The target was the protein component of ribonuclease P from Deinococci, part of the enzyme that trims precursor tRNA. Its site took in one face and an exposed edge of a β-sheet, along with flanking helices rich in arginine and lysine. All structures and binding effects described here were computed, and none was measured.

Target sequence: MLLGSLKGDYAFRRLQKGQAGYSKYLSVRWRGDQEGRIRVGIIVTKKLGKAVKRNLVRRRLLEALRALLREVNFMQGALFKKMPSFSLLIIARPEAVQATYKELEQSLRHALIRAKLIQ

Starting binder, a 66-residue minibinder: QEVSATLRRVNLRAVREMIKEQIIHDAEQAGTPEAIAEAEKEVAEMDEEEDDGIESVLYSLPPPSQ

Co-folded model of the target and the binder:
Amino acid sequence: MLLGSLKGDYAFRRLQKGQAGYSKYLSVRWRGDQEGRIRVGIIVTKKLGKAVKRNLVRRRLLEALRALLREVNFMQGALFKKMPSFSLLIIARPEAVQATYKELEQSLRHALIRAKLIQ
Amino acid sequence: QEVSATLRRVNLRAVREMIKEQIIHDAEQAGTPEAIAEAEKEVAEMDEEEDDGIESVLYSLPPPSQ
């Protein structure tokens, strides 16, 4: 269990030292594991805006991520791979509230490429 | 289709450090003394103990296989 313990803090510190990518509206960090699933954390601060706007940004990023992972897994899944297994943290900058969905998706794609999670 | 979301405060310190890294990275990209000084001030203010407005939501996604 990674939650509510020192082991939980250790897991996030491993993400801090993992592969990182920065882009216009966000940054990402990720690290592979053996759990056979994808865990995603989406971080916003109150500087980004009111709760409704923060929730909108989180939803858009999650939807963009799901779309991107379908695209990536199509290329990898056609060839043989085990299911993807990693933890991913997306940290939205305050200005992400002003981005369109397409801008967020492109920013997420760029960050994930820079973090070497996707091609 | 099963996406569960949980609002959590686990590892707030590690998350704060990663947000600080983002702020400093952005100031270094701007490259001006003013941007760096403002970033250092913002980073220092994040060490205060109030609820800092950091929200993390954790998702567990199903594999994207068809």
């Amino acid at each position: 269990m990674l939650l509510g313990s020192l082991k939980g803090d250790y897991a996030f510190r491993r993400l801090q030292k993992g592969q990182a990518g920065y882009s216009k509206y966000l940054s990402v960090r990720w690290r592979g594991d053996q759990e056979g699933r994808i865990r995603v954390g989406i971080i916003v601060t109150k500087k980004l805006g009111k709760a409704v706007k923060r929730n909108l940004v989180r939803r858009r990023l999650l939807e963009a991520l799901r779309a991107l992972l379908r695209e990536v897994n199509f290329m990898q899944g056609a060839l043989f791979k085990k299911m993807p297994s990693f933890s991913l943290l997306i940290i939205a900058r305050p200005e992400a509230v002003q981005a369109t969905y397409k801008e967020l998706e492109q920013s997420l794609r760029h960050a994930l490429i820079r973090a070497k999670l996707i091609q | 289709q099963e996406v569960s979301a949980t609002l959590r405060r686990v590892n707030l310190r590690a998350v704060r450090e990663m947000i600080k890294e983002q702020i400093i990275h952005d100031a270094e990209q701007a490259g001006t003394p003013e941007a760096i000084a403002e970033a250092e001030k913002e980073v220092a203010e994040m060490d205060e103990e109030e609820d800092d407005g950091i929200e993390s939501v954790l998702y567990s996604l199903p594999p994207p296989s068809q």

The binder's first helix lay across target F12, Q16 and the sheet face, while its second strand and adjoining loops paired with the target's edge from I38 to V44. Each variant was built on, and compared with, the best design so far, called the template. Residues belong to the binder unless marked as the target's.

## Variant 1

With Q22E+D51E, predicted affinity worsened. Q22, in the first helix, had hydrogen-bonded to target S27 and rested against target Y22, I91 and R93. Glutamate added a salt bridge to target R93 but left target I91, while loop residue 51 lost a marginal contact. The binder shifted and shed two backbone hydrogen bonds at the sheet edge, which may have outweighed the new charge pair.

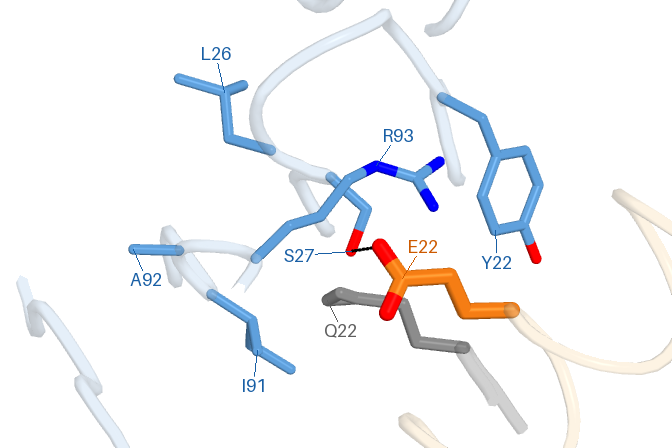
Q22E near target Y22, S27, I91 and R93, with the old side chain gray, the new one orange and target residues blue. These views use one predicted model apiece and draw its polar contacts as dashes; a bond that most other predictions lack is treated as absent in the text.

## Variant 2

For V10I+V57Y, modelled binding stayed about level with the template. Position 10 remained peripheral. V57 had paired its backbone with target I42 and leaned on target R58, whereas tyrosine only grazed target I42 in a shifted pose. New packing by A14, M18 and E55 may have offset the weaker strand pairing.

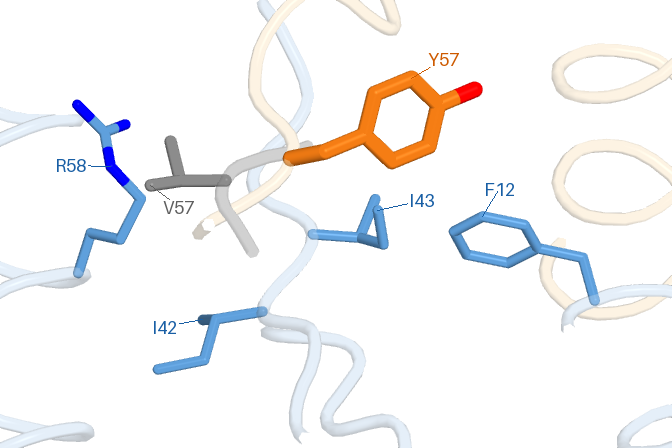
V57Y with target F12, I42, I43 and R58.

## Variant 3

E17V+L61E gave no real change in predicted binding. V17 made firmer contact with target Q16. Loop residue L61 had nestled against target I38 and V40, with a backbone hydrogen bond to the former, and glutamate gave all this up. The binder moved, and extra packing along its first helix perhaps compensated.

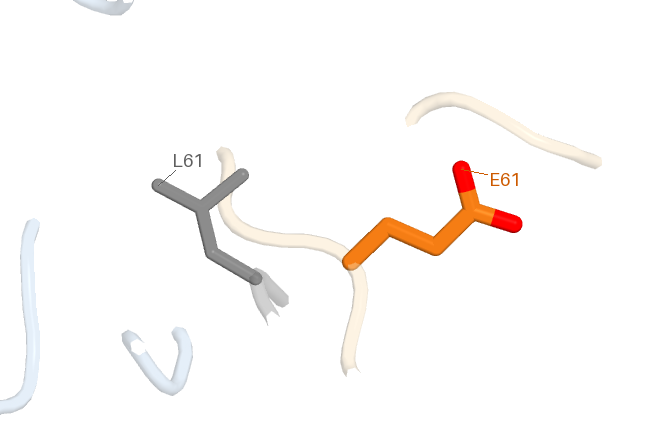
L61E, with the old binder overlaid on the new pose and no target residue near enough to draw.

## Variant 4

Carrying Q22L+Y59I, the binder was expected to be a looser partner. It could not be placed reliably on the target. Leucine could not reproduce the hydrogen bond from Q22 to target S27, and isoleucine lacked the ring that Y59 had laid against target V40, I42 and L62. Either loss could have been responsible.

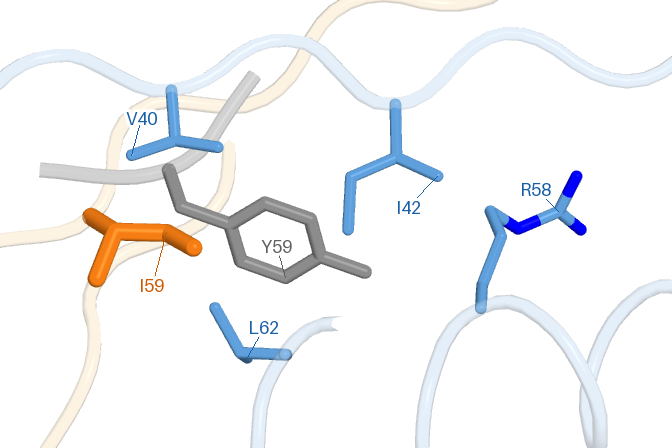
Y59I, overlaid on the earlier design's pose, with target V40, I42, R58 and L62.

## Variant 5

With L58I+P64D, computed affinity was maintained. Strand residue 58 only skimmed target V40 as either leucine or isoleucine. Aspartate gave up the contacts of P64 with target L69 and P84, suggesting that this end of the binder contributed little in the starting design.

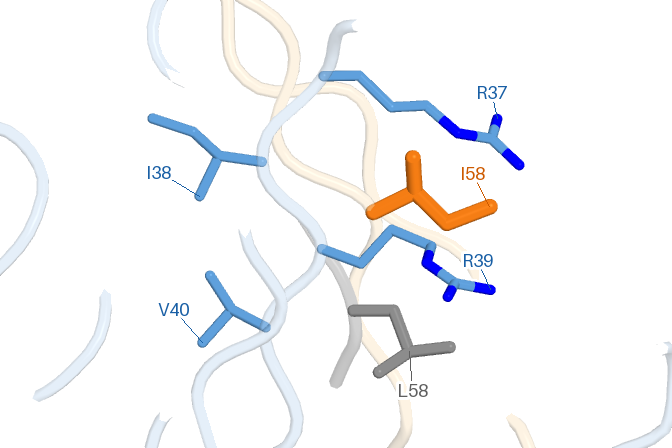
L58I, with the old binder overlaid on the new pose, near target R37, I38, R39 and V40.

## Variant 6

After D26Q+E55R, predicted binding persisted essentially unchanged. Q26 still touched target R93, without the former salt bridge. R55 lost glutamate's salt bridges to target R54 and R58 and its backbone bond to target V44, and the binder shifted. The contacts did not explain why so much could be lost so cheaply.

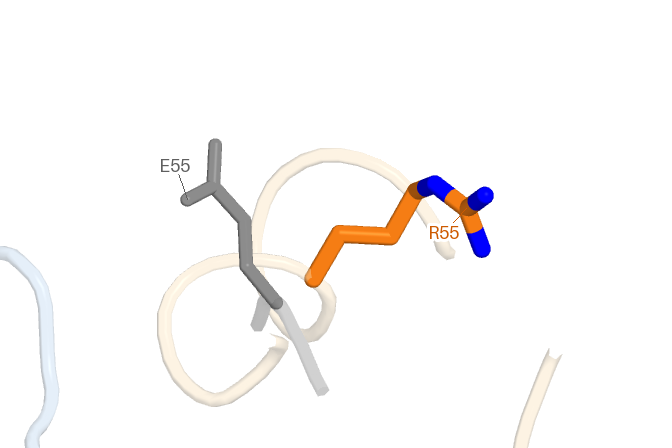
E55R, with the old binder overlaid on the new pose and no target residue within drawing range.

## Variant 7

M18L+E42L made a worse binder in the prediction. Its position on the target became uncertain. M18 had reached from the first helix in among target F12, Q16, R29 and L89, a space that might suit flexible methionine better than branched leucine. However, the salt bridge from E42, in the second helix, to target K47 was removed at the same time.

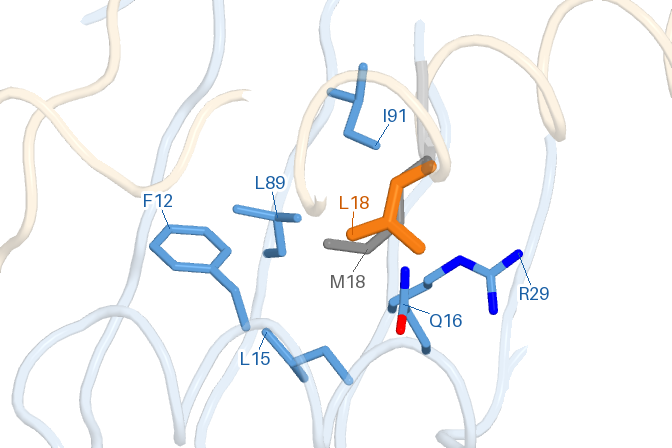
M18L among target F12, L15, Q16, R29, L89 and I91.

## Variant 8

Given Y59F+P63E, the binder was modelled as an equally good partner. Phenylalanine kept target V40 and L62 and reached target L3 and R66, so the hydroxyl seemed dispensable here. E63 lost proline's contact with target M83. The pose moved, and neither residue 59 nor L61 retained its backbone bond to the sheet edge.

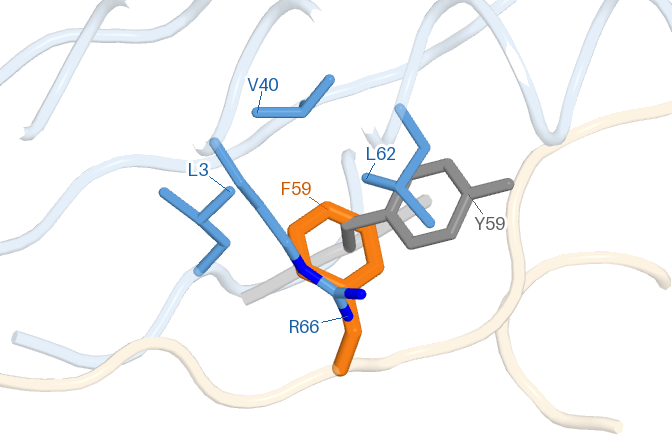
Y59F, with the old binder overlaid on the new pose, beside target L3, V40, L62 and R66.

## Variant 9

With A14S+E42H, expected affinity held steady. Serine, scarcely larger than alanine, sat against the same target residues, F12 and R13. H42 replaced the salt bridge to target K47 with a hydrogen bond, so a neutral polar group appeared sufficient there.

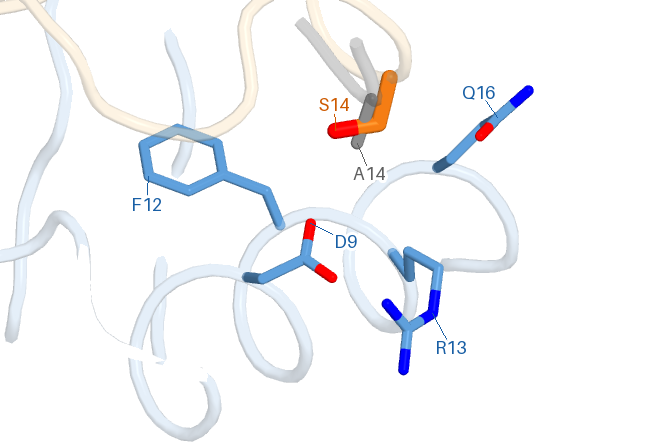
A14S beside target D9, F12, R13 and Q16.

## Variant 10

For G53M+S56V, predicted binding improved greatly. Strand residue S56 had hardly reached the target, but valine packed against target F12, G41 and I43. M53 made no lasting contact and lost glycine's backbone bond to target K46, and E55 lost its own to target V44. Valine favors strands and suits a nonpolar patch, making it the likelier contributor, though it was never tested alone. This variant became the template.

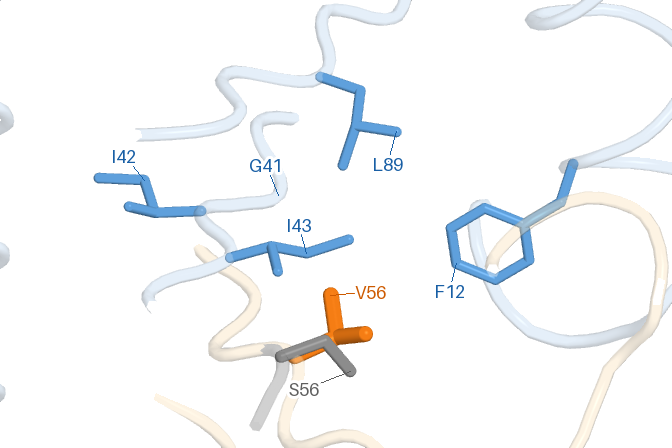
S56V with target F12, G41, I42, I43 and L89.

## Variant 11

E17Q+E45S left modelled binding about the same. Residue 17 just brushed target Q16 before and after, and residue 45, in the second helix, stayed clear of the target. Neither charge seemed to matter much.

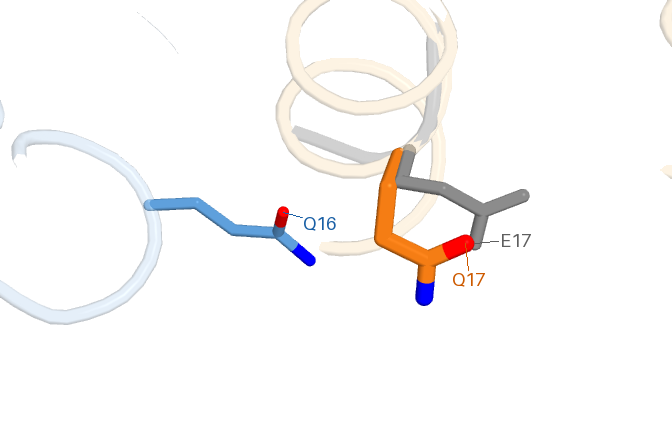
E17Q next to target Q16.

## Variant 12

With V15A+L61R, the binder was predicted to be a far looser partner. In this template L61 lay against target I38, V40, L65 and R66. Arginine lost that packing and the backbone bond to target I38, while the smaller A15 traded target F12 for I43. Both changes thinned nonpolar contacts, although the earlier tolerance of L61E suggested that the need for leucine depended on the template or the replacement.

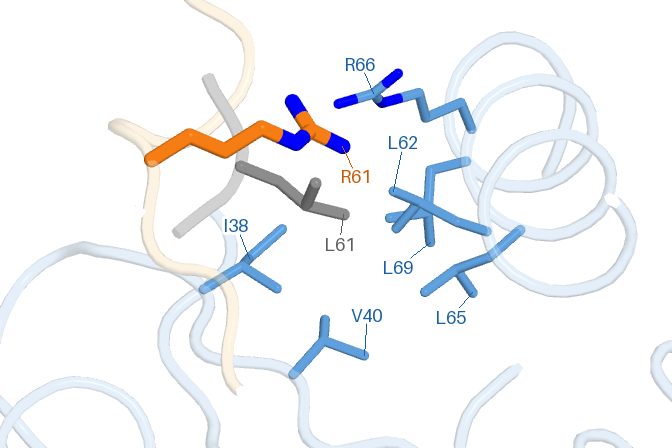
L61R with target I38, V40, L62, L65, R66 and L69.

## Variant 13

With Q22Y+L61R, computed affinity fell sharply. No dependable binding arrangement emerged. Q22 had hydrogen-bonded to both the side chain and backbone of target S27, a geometry that bulky tyrosine was unlikely to match. Arginine again put a positive charge at a largely nonpolar spot beside target R66. The two effects could not be separated.

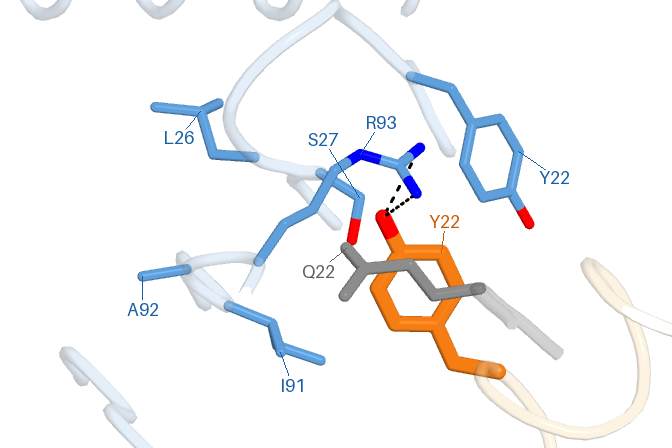
Q22Y with target Y22, S27, I91 and R93.

## Variant 14

After L58Y+P64F, predicted binding deteriorated severely. Residue 58 exchanged target L6 for L3 and F12, and R8 lost touch with target K7. F64 kept proline's contacts with target L69, F74 and P84 and added I38. The contacts alone did not account for the drop, and extra aromatic bulk brought no net benefit.

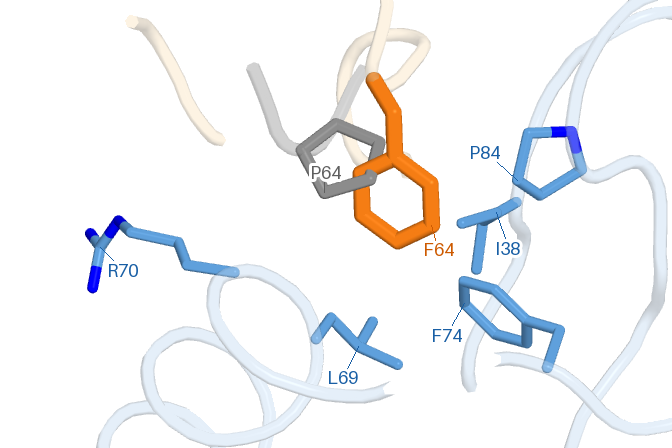
P64F with target I38, L69, R70, F74 and P84.

## Variant 15

E21R+E55L made a much worse binder by computation. E21 had hydrogen-bonded to target Q16 and formed a salt bridge with target R29, where arginine now set like charges together. L55 forfeited the salt bridges to target R54 and R58, and L12 and A14 lost packing too. Poorer charge matching was a plausible cause, though E55R had been tolerated in the starting design.

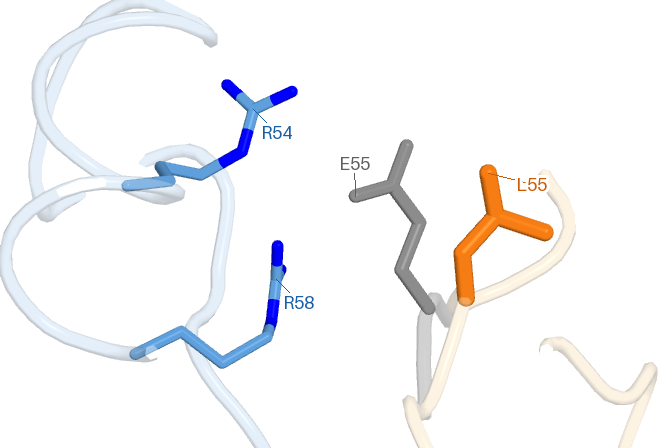
E55L beside target R54 and R58.

## Variant 16

Bearing L58N+Q66H, the binder was expected to be a much weaker partner. N58 stayed against target L6 and added a hydrogen bond to its backbone, while terminal H66 only grazed target V72. M18 lost target L15. These contacts explained little, but asparagine is poorly suited to strands and may have unsettled this one.

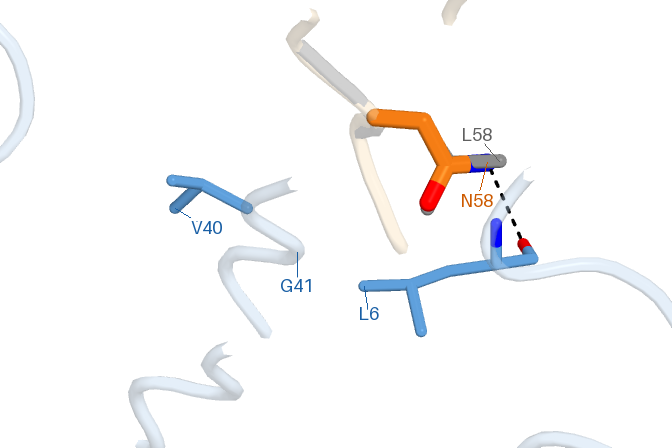
L58N near target L6, V40 and G41.

## Variant 17

With A14L+E17M, modelled affinity worsened greatly. L14 touched target F12 and R13 as alanine had, and M17 remained marginal at target Q16. Nearby, L12 came away from target D9 and F12, and M18 from target L15. Since serine had been tolerated at 14, the larger leucine may have nudged the helix out of place.

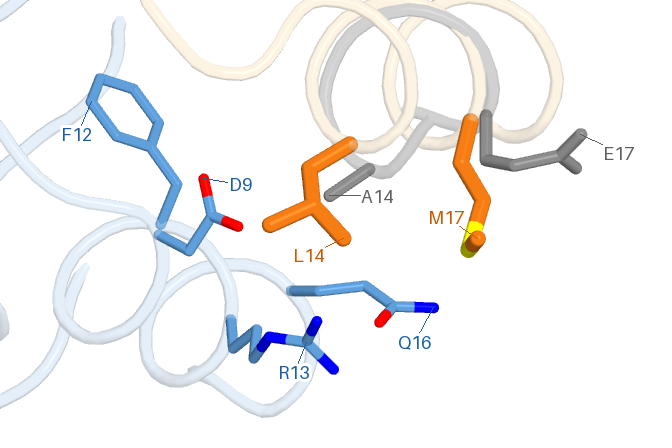
A14L+E17M with target D9, F12, R13 and Q16.

## Variant 18

For H25L+E55D, predicted binding declined steeply. Leucine preserved the contact of H25 with target Y22, though M18 lost a backbone hydrogen bond to target R29. Aspartate kept the charge at 55 but made neither salt bridge to target R54 or R58. Its shorter reach may have mattered in this template, although H25L could have shared the responsibility.

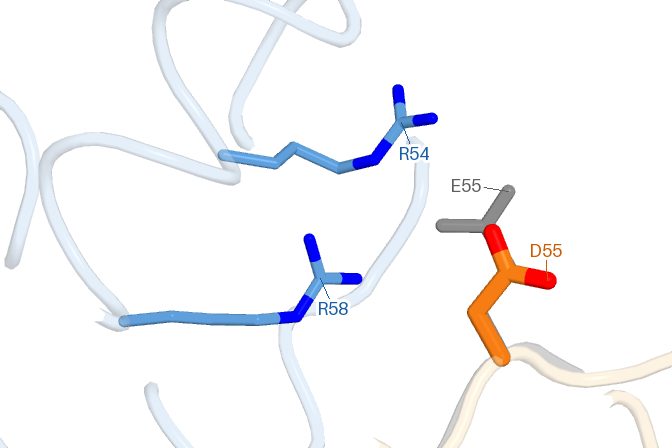
E55D near target R54 and R58.

## Variant 19

V57Y+P63N gave a better binder in the prediction. Unlike in variant 2, Y57 retained the backbone bond to target I42 and the packing against target R58. N63 met target M83 and P84, where proline had made no stable contact in this template. Y59 gained a hydrogen bond to target R58 as E55 lost its salt bridge there. Either change could have supplied the gain, and both were kept.

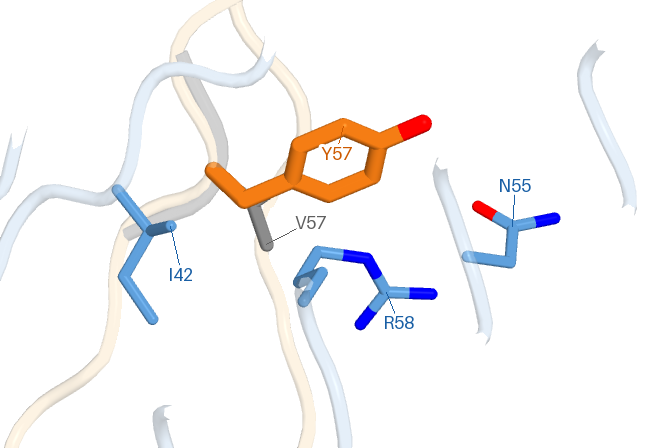
V57Y with target I42, N55 and R58.

## The final design and what the target wanted

The best design overall was variant 19, carrying G53M+S56V+V57Y+P63N. It was predicted to bind far better than the start, with a confidently modelled interface.

Final binder: QEVSATLRRVNLRAVREMIKEQIIHDAEQAGTPEAIAEAEKEVAEMDEEEDDMIEVYLYSLPNPSQ

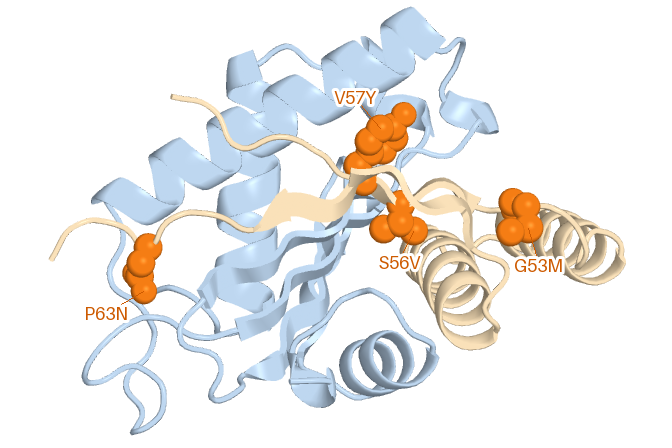
The final complex, with the target pale blue, the binder pale orange and side chains that differ from the start as orange spheres.

The predictions favored a binder that extended the target's sheet, with backbone bonds from 57, 59 and 61 to target I42, V40 and I38. Along this stretch they favored valine at 56 against target F12 and I43, an aliphatic residue at 58, aromatic rings at 57 and 59, and leucine at 61. Glutamate at 55 and asparagine at 63 flanked these in the final design.

On the first helix, they favored a small residue at 14, valine at 15 and methionine at 18 around target F12, glutamate at 21 facing target R29, and glutamine at 22 bonding to target S27. Positions 17 and 45 appeared less demanding.

Because changes came in pairs, these preferences remained inferences. The predictions argued against replacing Q22, placing arginine at 21 or 61, and adding bulk at 14. In the improved template, they also disfavored tyrosine or asparagine at 58 and leucine or aspartate at 55.